The target is a STAS domain-containing protein from Rubinisphaera, possibly a single domain of the full protein, and the binder is a helical miniprotein of 65 residues. All structures and effects described here are predictions from models, and none has been checked by experiment.

Target sequence: MSEYTKNFQPFYFSLEPNGKIAVVRFKHPRLSEEDNIEQLGFELMHIVDQLGYNQIILSMKGVEWVTSSILGKLIHLHRHLQRINGELALCELAPGVVDVMETSRLHTYFCILPGVEESIAQFETEK

Starting binder: NNRMDEEFEELVKEFLELAGDDEELRRLGRNIRENFRKMSEEEKREVLELLEVMIDILREDAEER

The predicted pose of the binder on its target:
Amino acid sequence: MSEYTKNFQPFYFSLEPNGKIAVVRFKHPRLSEEDNIEQLGFELMHIVDQLGYNQIILSMKGVEWVTSSILGKLIHLHRHLQRINGELALCELAPGVVDVMETSRLHTYFCILPGVEESIAQFETEK
Amino acid sequence: NNRMDEEFEELVKEFLELAGDDEELRRLGRNIRENFRKMSEEEKREVLELLEVMIDILREDAEER
Repeated sequence: MSEYTKNFQPFYFSLEPNGKIAVVRFKHPRLSEEDNIEQLGFELMHIVDQLGYNQIILSMKGVEWVTSSILGKLIHLHRHLQRINGELALCELAPGVVDVMETSRLHTYFCILPGVEESIAQFETEK
Repeated sequence: NNRMDEEFEELVKEFLELAGDDEELRRLGRNIRENFRKMSEEEKREVLELLEVMIDILREDAEER
């Protein structure tokens, strides 16, 4: 999927620009291997590679189930942002998603905050 | 039995090697390694699956360089 910046219409989430910050809100409560997780990965990377954002907030509100493949895409995004001195925050995680993060120790790898407003404030405080 | 533990050691070694100089990933791998023995069998299976996915992604990332 290759489009001009202003024509980006992702399937898996809505993108809400807030100044230099991209707020991502997932549209679906469950993702599975059959939902073309590779497309989700491409959509997330497009935010950075084509739209040029280096501060991204992923609102997981309403997401009740994540697979290892989804977590892998989030790790890939985080690594990419680190290379360009960007920032990633995850927020509004359901208890089941928190459990998966803690089991895999990803809660020590990702920046996890209560909500979108807290995440925006965190990114803006460092400026 | 120890089959999952043996598989884990192979996967975490590869993960740490692929992480290279990424200190956050290396710390993640070491944290997983230090806690794996204490996990339940269900938790161990989940971690093994995640490690395999992460290794695949890291291999692809390394090949693009």

The starting design lays its second and third helices against a mostly helical face of the target. On helix 2, binder L25 packs on target R79 and Y109, and L28 on R105, L106 and Y109. Binder N31, I32 and N35 line up along target R105, while E24 hydrogen-bonds to H78 and Q82.

Helix 3 runs from target T103, met by binder E43 and V47, past S68, met by E49, L50 and V53, to the stretch from G72 to R79, covered by M54, I57 and L58. Binder D22 and D61 form salt bridges with target R79, and D61 also reaches R83. Each mutant is compared with its parent, the best design up to that point.

## Mutant 1: V53N + D61Y

In the parent, helix 3 residue V53 packs on target S68 and S69, and D61 pairs with R79 and R83. The double replacement is predicted to weaken binding. The mutant has no reliable bound arrangement, so its contacts cannot be read. Lost nonpolar packing or lost charge pairing could be responsible, and this mutant does not separate the two.

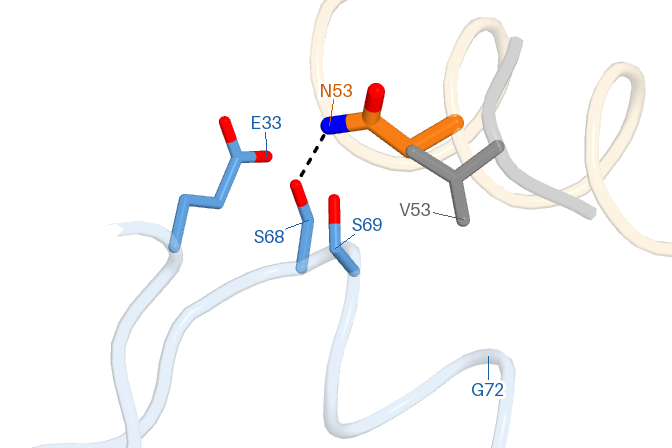
V53N near target S68, S69 and G72, with the old side chain in gray, the new one in orange and target residues in blue. Only one of the repeated predictions is pictured each time, with dashes for its possible hydrogen bonds; the text counts only contacts that most of the models share.

## Mutant 2: E49N

Binder E49, on helix 3, rests against target S68. With asparagine there, the modelled interaction is essentially unchanged, and the parent stays. The shorter side chain only grazes S68, which suggests that neither this contact nor the charge contributes much.

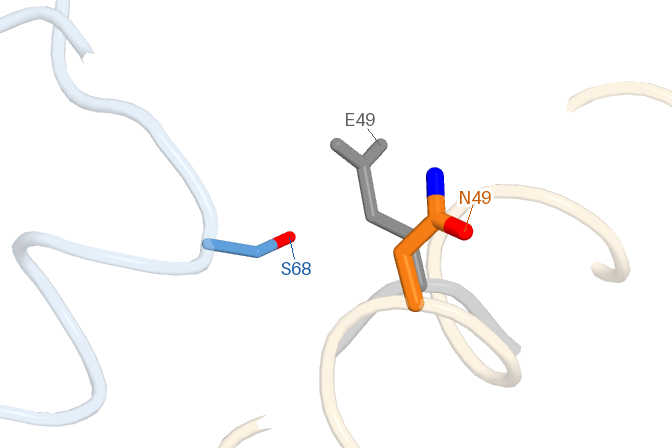
E49N beside target S68.

## Mutant 3: E43Q + R65E

Binder E43 packs on target T103, and R65, the last residue of the chain, sits close to the like charge of target R83. The predicted effect is positive, and this mutant becomes the parent. Q43 still packs on T103, while E65 forms a salt bridge with R83. Turning repulsion into attraction is a plausible reason for the gain, but removing the charge at 43 may also matter, and neither replacement is tried alone.

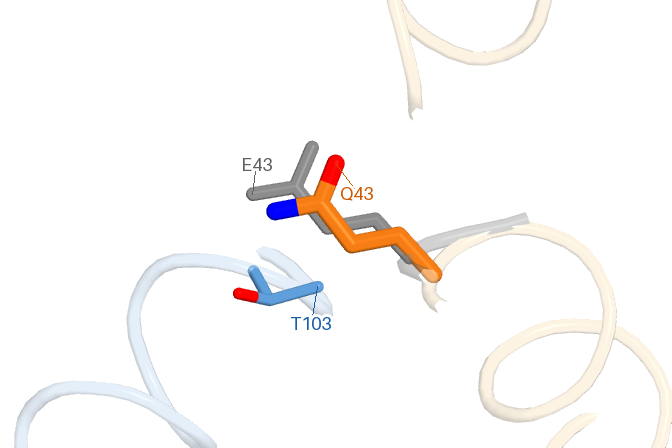
E43Q beside target T103.

## Mutant 4: V47P

In the current parent, V47 on helix 3 makes only glancing contact with target T103. The proline mutant ranks lower. P47 does pack on T103, but binder Q43 loses its own packing there. Proline cannot donate a backbone hydrogen bond, so it probably distorts the helix and shifts the preceding turn.

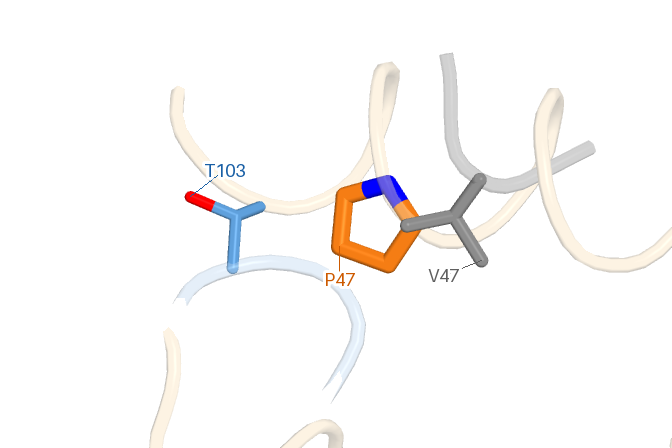
V47P next to target T103.

## Mutant 5: N35W + D61N

Binder N35, on helix 2, packs on target R105, while D61 now hydrogen-bonds to H76 and forms a salt bridge with R79. Together the replacements are predicted to weaken binding greatly. W35 keeps contact with R105, but N61 scarcely reaches H76 or R79. Losing the carboxylate beside a basic patch is a likely cost, although the bulk of tryptophan may share the blame.

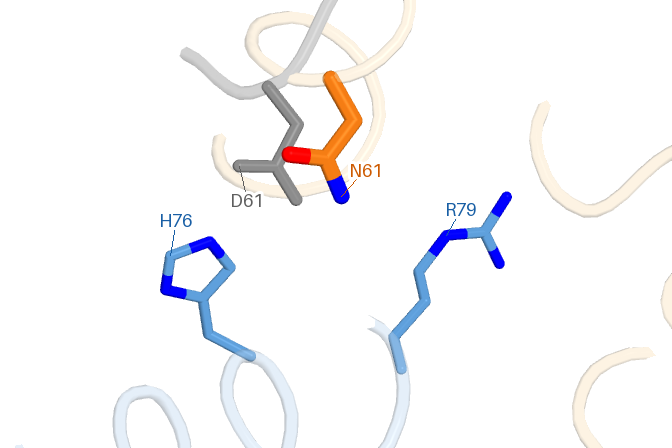
D61N with target H76 and R79.

## Mutant 6: L28E + L58I

Binder L28 lies against target R105, L106 and Y109, and L58 packs on R79. The modelled interaction gets much weaker, and no dependable pose emerges. A carboxylate at 28 would have to shed water to sit against leucine and tyrosine, which seems the harsher change. Isoleucine at 58 stays nonpolar but branches nearer the backbone, and its share of the loss is unknown.

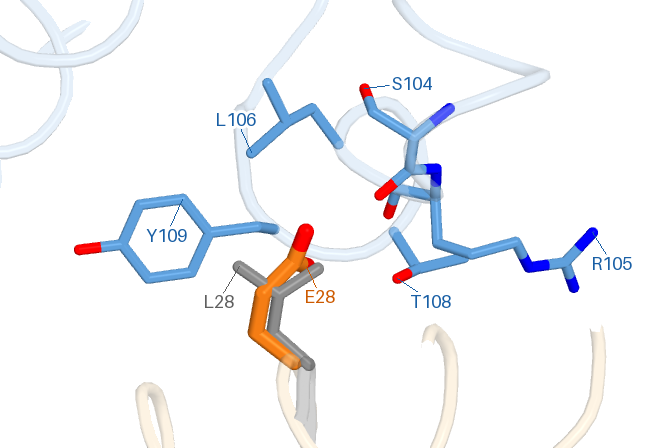
L28E laid onto the parent's pose, among target S104, R105, L106, T108 and Y109.

## Mutant 7: D22W + E24S

Binder D22, in the loop before helix 2, pairs with target R79. E24 hydrogen-bonds to H78 and Q82 and packs on Y109. This mutant ranks far lower, with its placement on the target left uncertain. Tryptophan cannot form the salt bridge, and serine is probably too short to reach the partners of E24. Either change, or both, could account for the result.

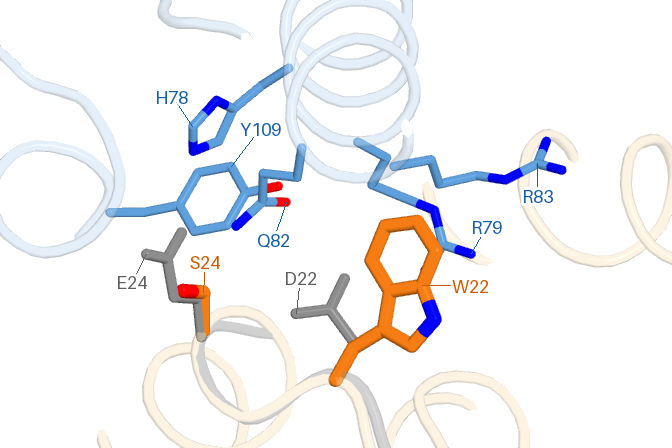
D22W + E24S laid onto the parent's pose, near target H78, R79, Q82, R83 and Y109.

## Mutant 8: L28H

Here L28, the helix 2 leucine facing target R105, L106 and Y109, is replaced on its own. The predicted effect is strongly negative, and the complex cannot be modelled with confidence. A flat, polar ring is presumably a poor substitute for a branched hydrocarbon in this spot. Changing position 28 alone is evidently enough to upset the modelled interface.

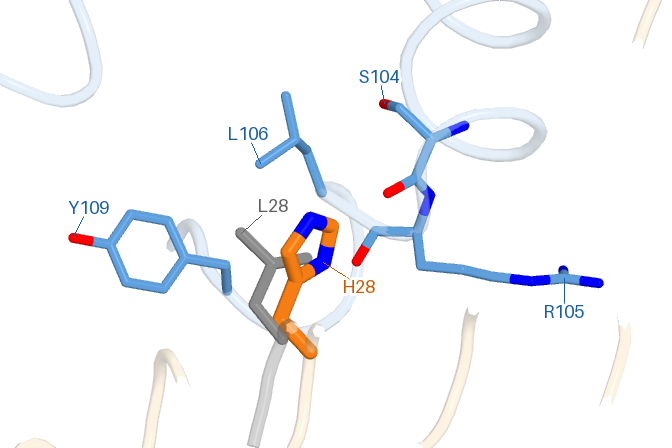
L28H among target S104, R105, L106 and Y109.

## Mutant 9: D61W

Binder D61, late in helix 3, holds a hydrogen bond to target H76 and a salt bridge to R79. Tryptophan is expected to hurt binding. W61 also hydrogen-bonds to H76, and it spreads across H76, R79, H80 and R83, but the salt bridge is gone. Broader packing apparently does not repay the lost charge, a reading consistent with the earlier tyrosine and asparagine mutants.

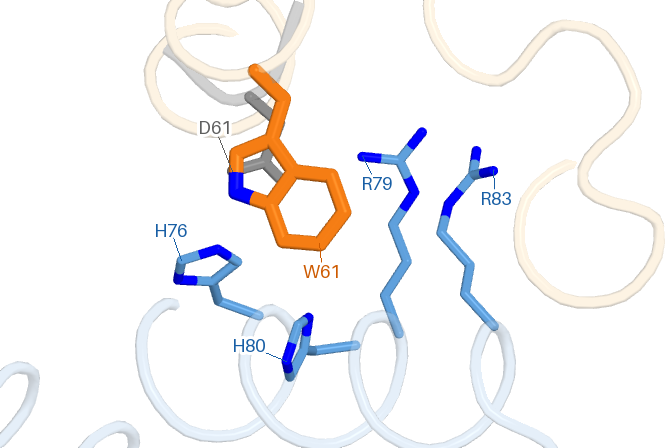
D61W with target H76, R79, H80 and R83.

## Mutant 10: V47E

Binder V47 just brushes target T103 in the parent. With glutamate, the modelled interaction gets far weaker and no trustworthy pose remains. So light a contact does not explain so large a loss. Perhaps the position needs a compact nonpolar residue that also suits a helix, a description that neither glutamate nor proline meets.

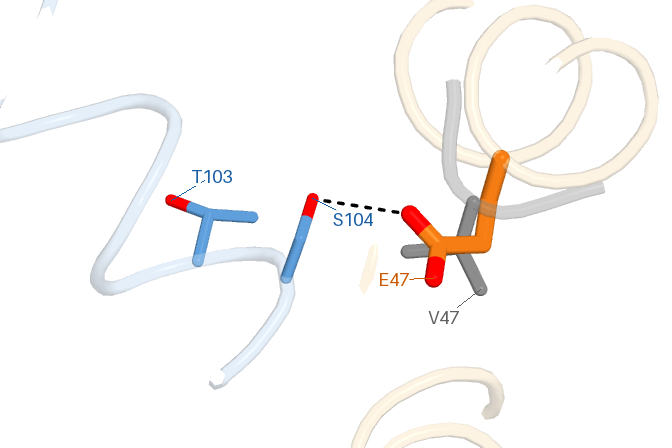
V47E near target T103 and S104.

## Mutant 11: E46A + L50E

On helix 3, E46 lightly touches target S68 and T103, and L50 packs on S68 and L106. The pair is predicted to weaken binding. A46 has no lasting target contact, and E50 trades the leucine's packing for a hydrogen bond to S104. Elsewhere, binder V47 settles onto T103 while I57 loses H76, hinting that the helix shifts. A charge near target L106 may cost more than the hydrogen bond returns, though the alanine could contribute too.

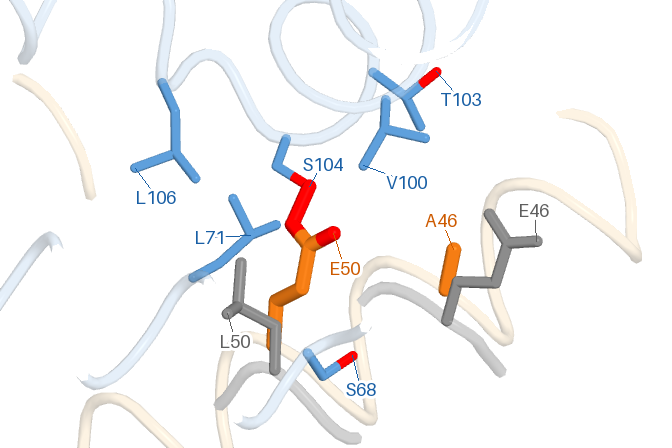
E46A + L50E near target S68, L71, V100, T103, S104 and L106.

## Mutant 12: N31S

Binder N31, on helix 2, packs on target R105 and hydrogen-bonds to T108. The serine mutant ranks higher and takes over as the parent. S31 gives up T108 and instead hydrogen-bonds to R105 while still packing against it. A short side chain with a hydroxyl probably fits more closely beside the arginine.

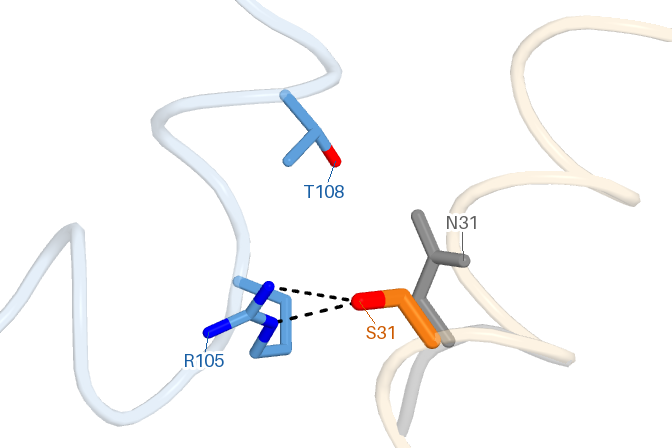
N31S with target R105 and T108.

## Mutant 13: L58M

Binder L58, on helix 3, packs on target R79. The predicted effect of methionine is negative. M58 makes only marginal contact with R79. Although both residues are nonpolar, leucine's forked end may support the long arginine side chain better than a flexible, unbranched one does.

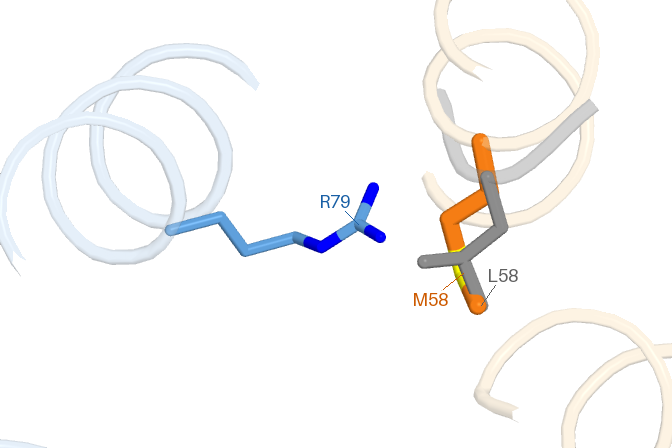
L58M beside target R79.

## Mutant 14: S31M

The parent's S31 both packs on target R105 and hydrogen-bonds to it. With methionine, the modelled interaction gets weaker. M31 packs on R105 and T108, but the hydrogen bond disappears. Asparagine and methionine both reach T108 and both rank below serine, so small size and a polar link to R105 seem more useful than extra reach.

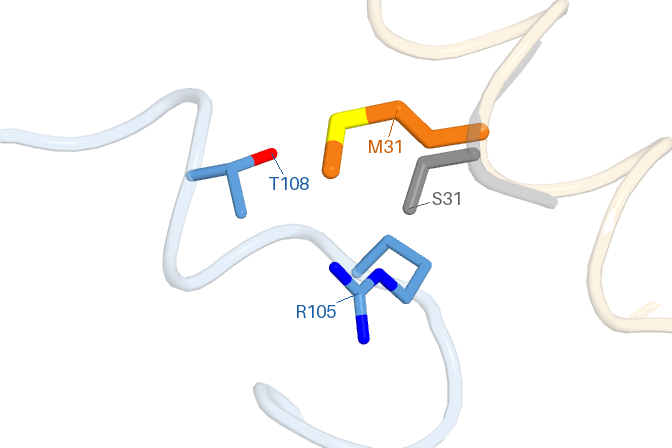
S31M with target R105 and T108.

## Mutant 15: L50K + V53Y

Binder L50 packs on target S68 and L106, and V53, a turn further along, grazes S68 and G72. These replacements are expected to hurt binding severely, and the binder finds no convincing position. Lysine brings a charge toward a nonpolar patch, and tyrosine may be too large where the helix passes close to the target's glycine. Their separate effects are unresolved.

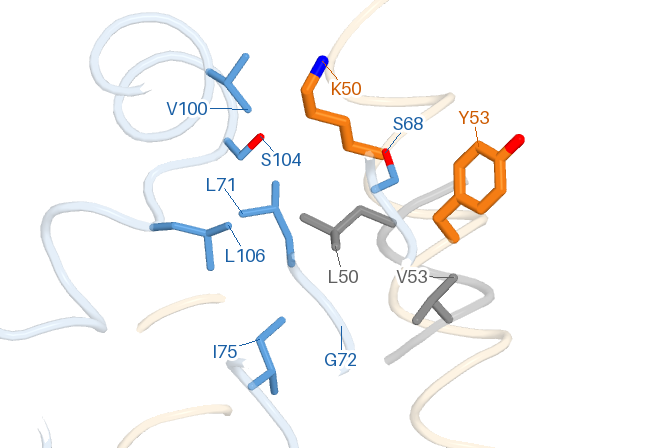
L50K + V53Y near target S68, L71, G72, I75, V100, S104 and L106.

## Mutant 16: E24Q

Binder E24, early in helix 2, hydrogen-bonds to target H78 and Q82 and packs on Y109. The glutamine mutant ranks about level with the parent, which is retained. Q24 keeps the Q82 bond and the Y109 packing but lets go of H78. Length and polarity therefore appear sufficient here, without a negative charge.

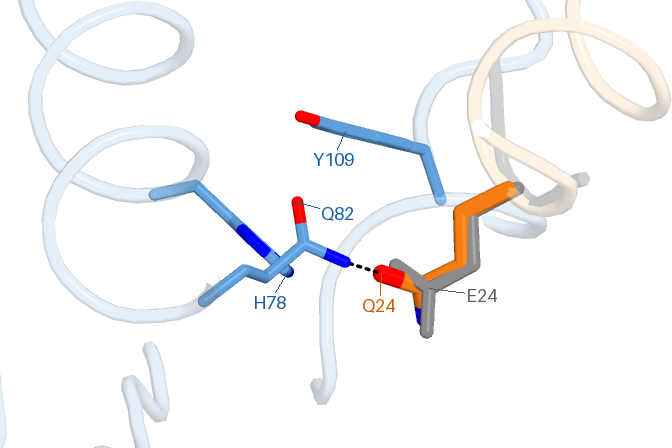
E24Q with target H78, Q82 and Y109.

## Mutant 17: L28F

Binder L28, still set against target R105, L106 and Y109, now becomes phenylalanine. This is predicted to weaken binding sharply. F28 touches the same residues, but binder L25 loses its packing on R79 and I57 picks up I75. The larger ring probably nudges the helices out of their fit. Taken with histidine and glutamate, this suggests that the site selects for leucine's shape as well as its nonpolar character.

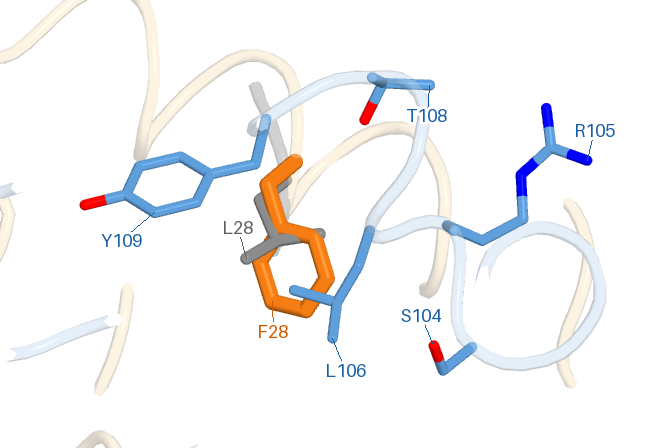
L28F among target S104, R105, L106, T108 and Y109.

## Mutant 18: E46F

Binder E46, on helix 3, has only a faint contact with target S68. Phenylalanine is expected to help binding, and the replacement is kept. F46 packs on T67, S68, L71 and V100, and binder Q43 gains a hydrogen bond to T103. The ring likely covers a partly hydrophobic patch that glutamate leaves unused and that alanine is too short to reach.

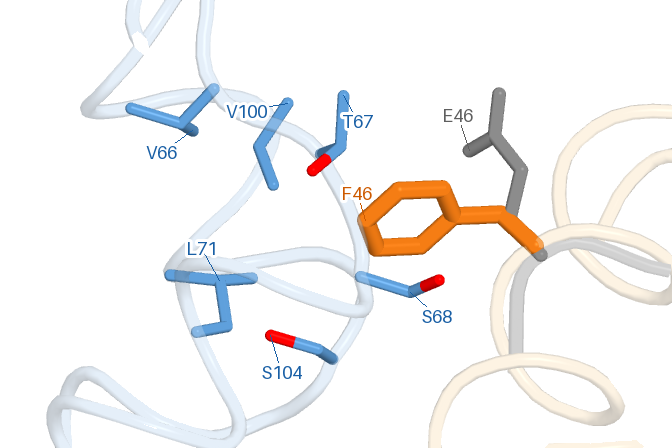
E46F among target V66, T67, S68, L71, V100 and S104.

## The resulting design

The best design is mutant 18, which carries N31S + E43Q + E46F + R65E. It ranks far higher than the starting design, and its interface is predicted with confidence. The salt bridge from binder E65 to target R83 is not among the contacts of this final model, so its lasting value is uncertain.

Final binder: NNRMDEEFEELVKEFLELAGDDEELRRLGRSIRENFRKMSEEQKRFVLELLEVMIDILREDAEEE

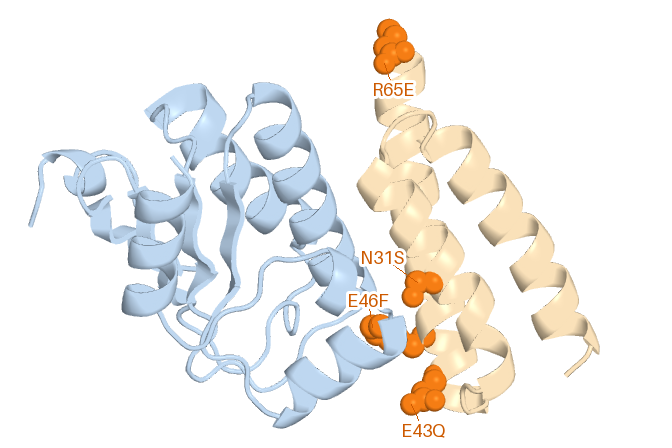
The whole final complex, with the target in pale blue, the binder in pale orange and the side chains that differ from the start as orange spheres.

## What this target wants

The predictions favor a well-fitted nonpolar center: leucine at binder 28 against target R105, L106 and Y109, phenylalanine at 46 over L71 and V100, and leucine at 58 against R79. Valine at 47 is worth keeping, as are L50 and V53, although the evidence for those two comes only from double mutants. Binder L25, I32, M54 and I57 complete the packing but are never varied.

Around that center, the models prefer acidic side chains facing target R79 and R83, most clearly D61, with less direct support for D22 and E65. They favor a small hydrogen-bonding residue at binder 31 beside target R105. Q43 hydrogen-bonds to T103, though its benefit is never isolated. Position 24 accepts glutamate or glutamine, and 49 accepts glutamate or asparagine.

The predictions argue against rings at 28, proline or glutamate at 47, methionine at 31 or 58, loss of the acid at 61, and probably charges at 28 or 50. Added bulk is favored where it covers unused nonpolar surface, as at 46, but not where it displaces a close fit or a salt bridge.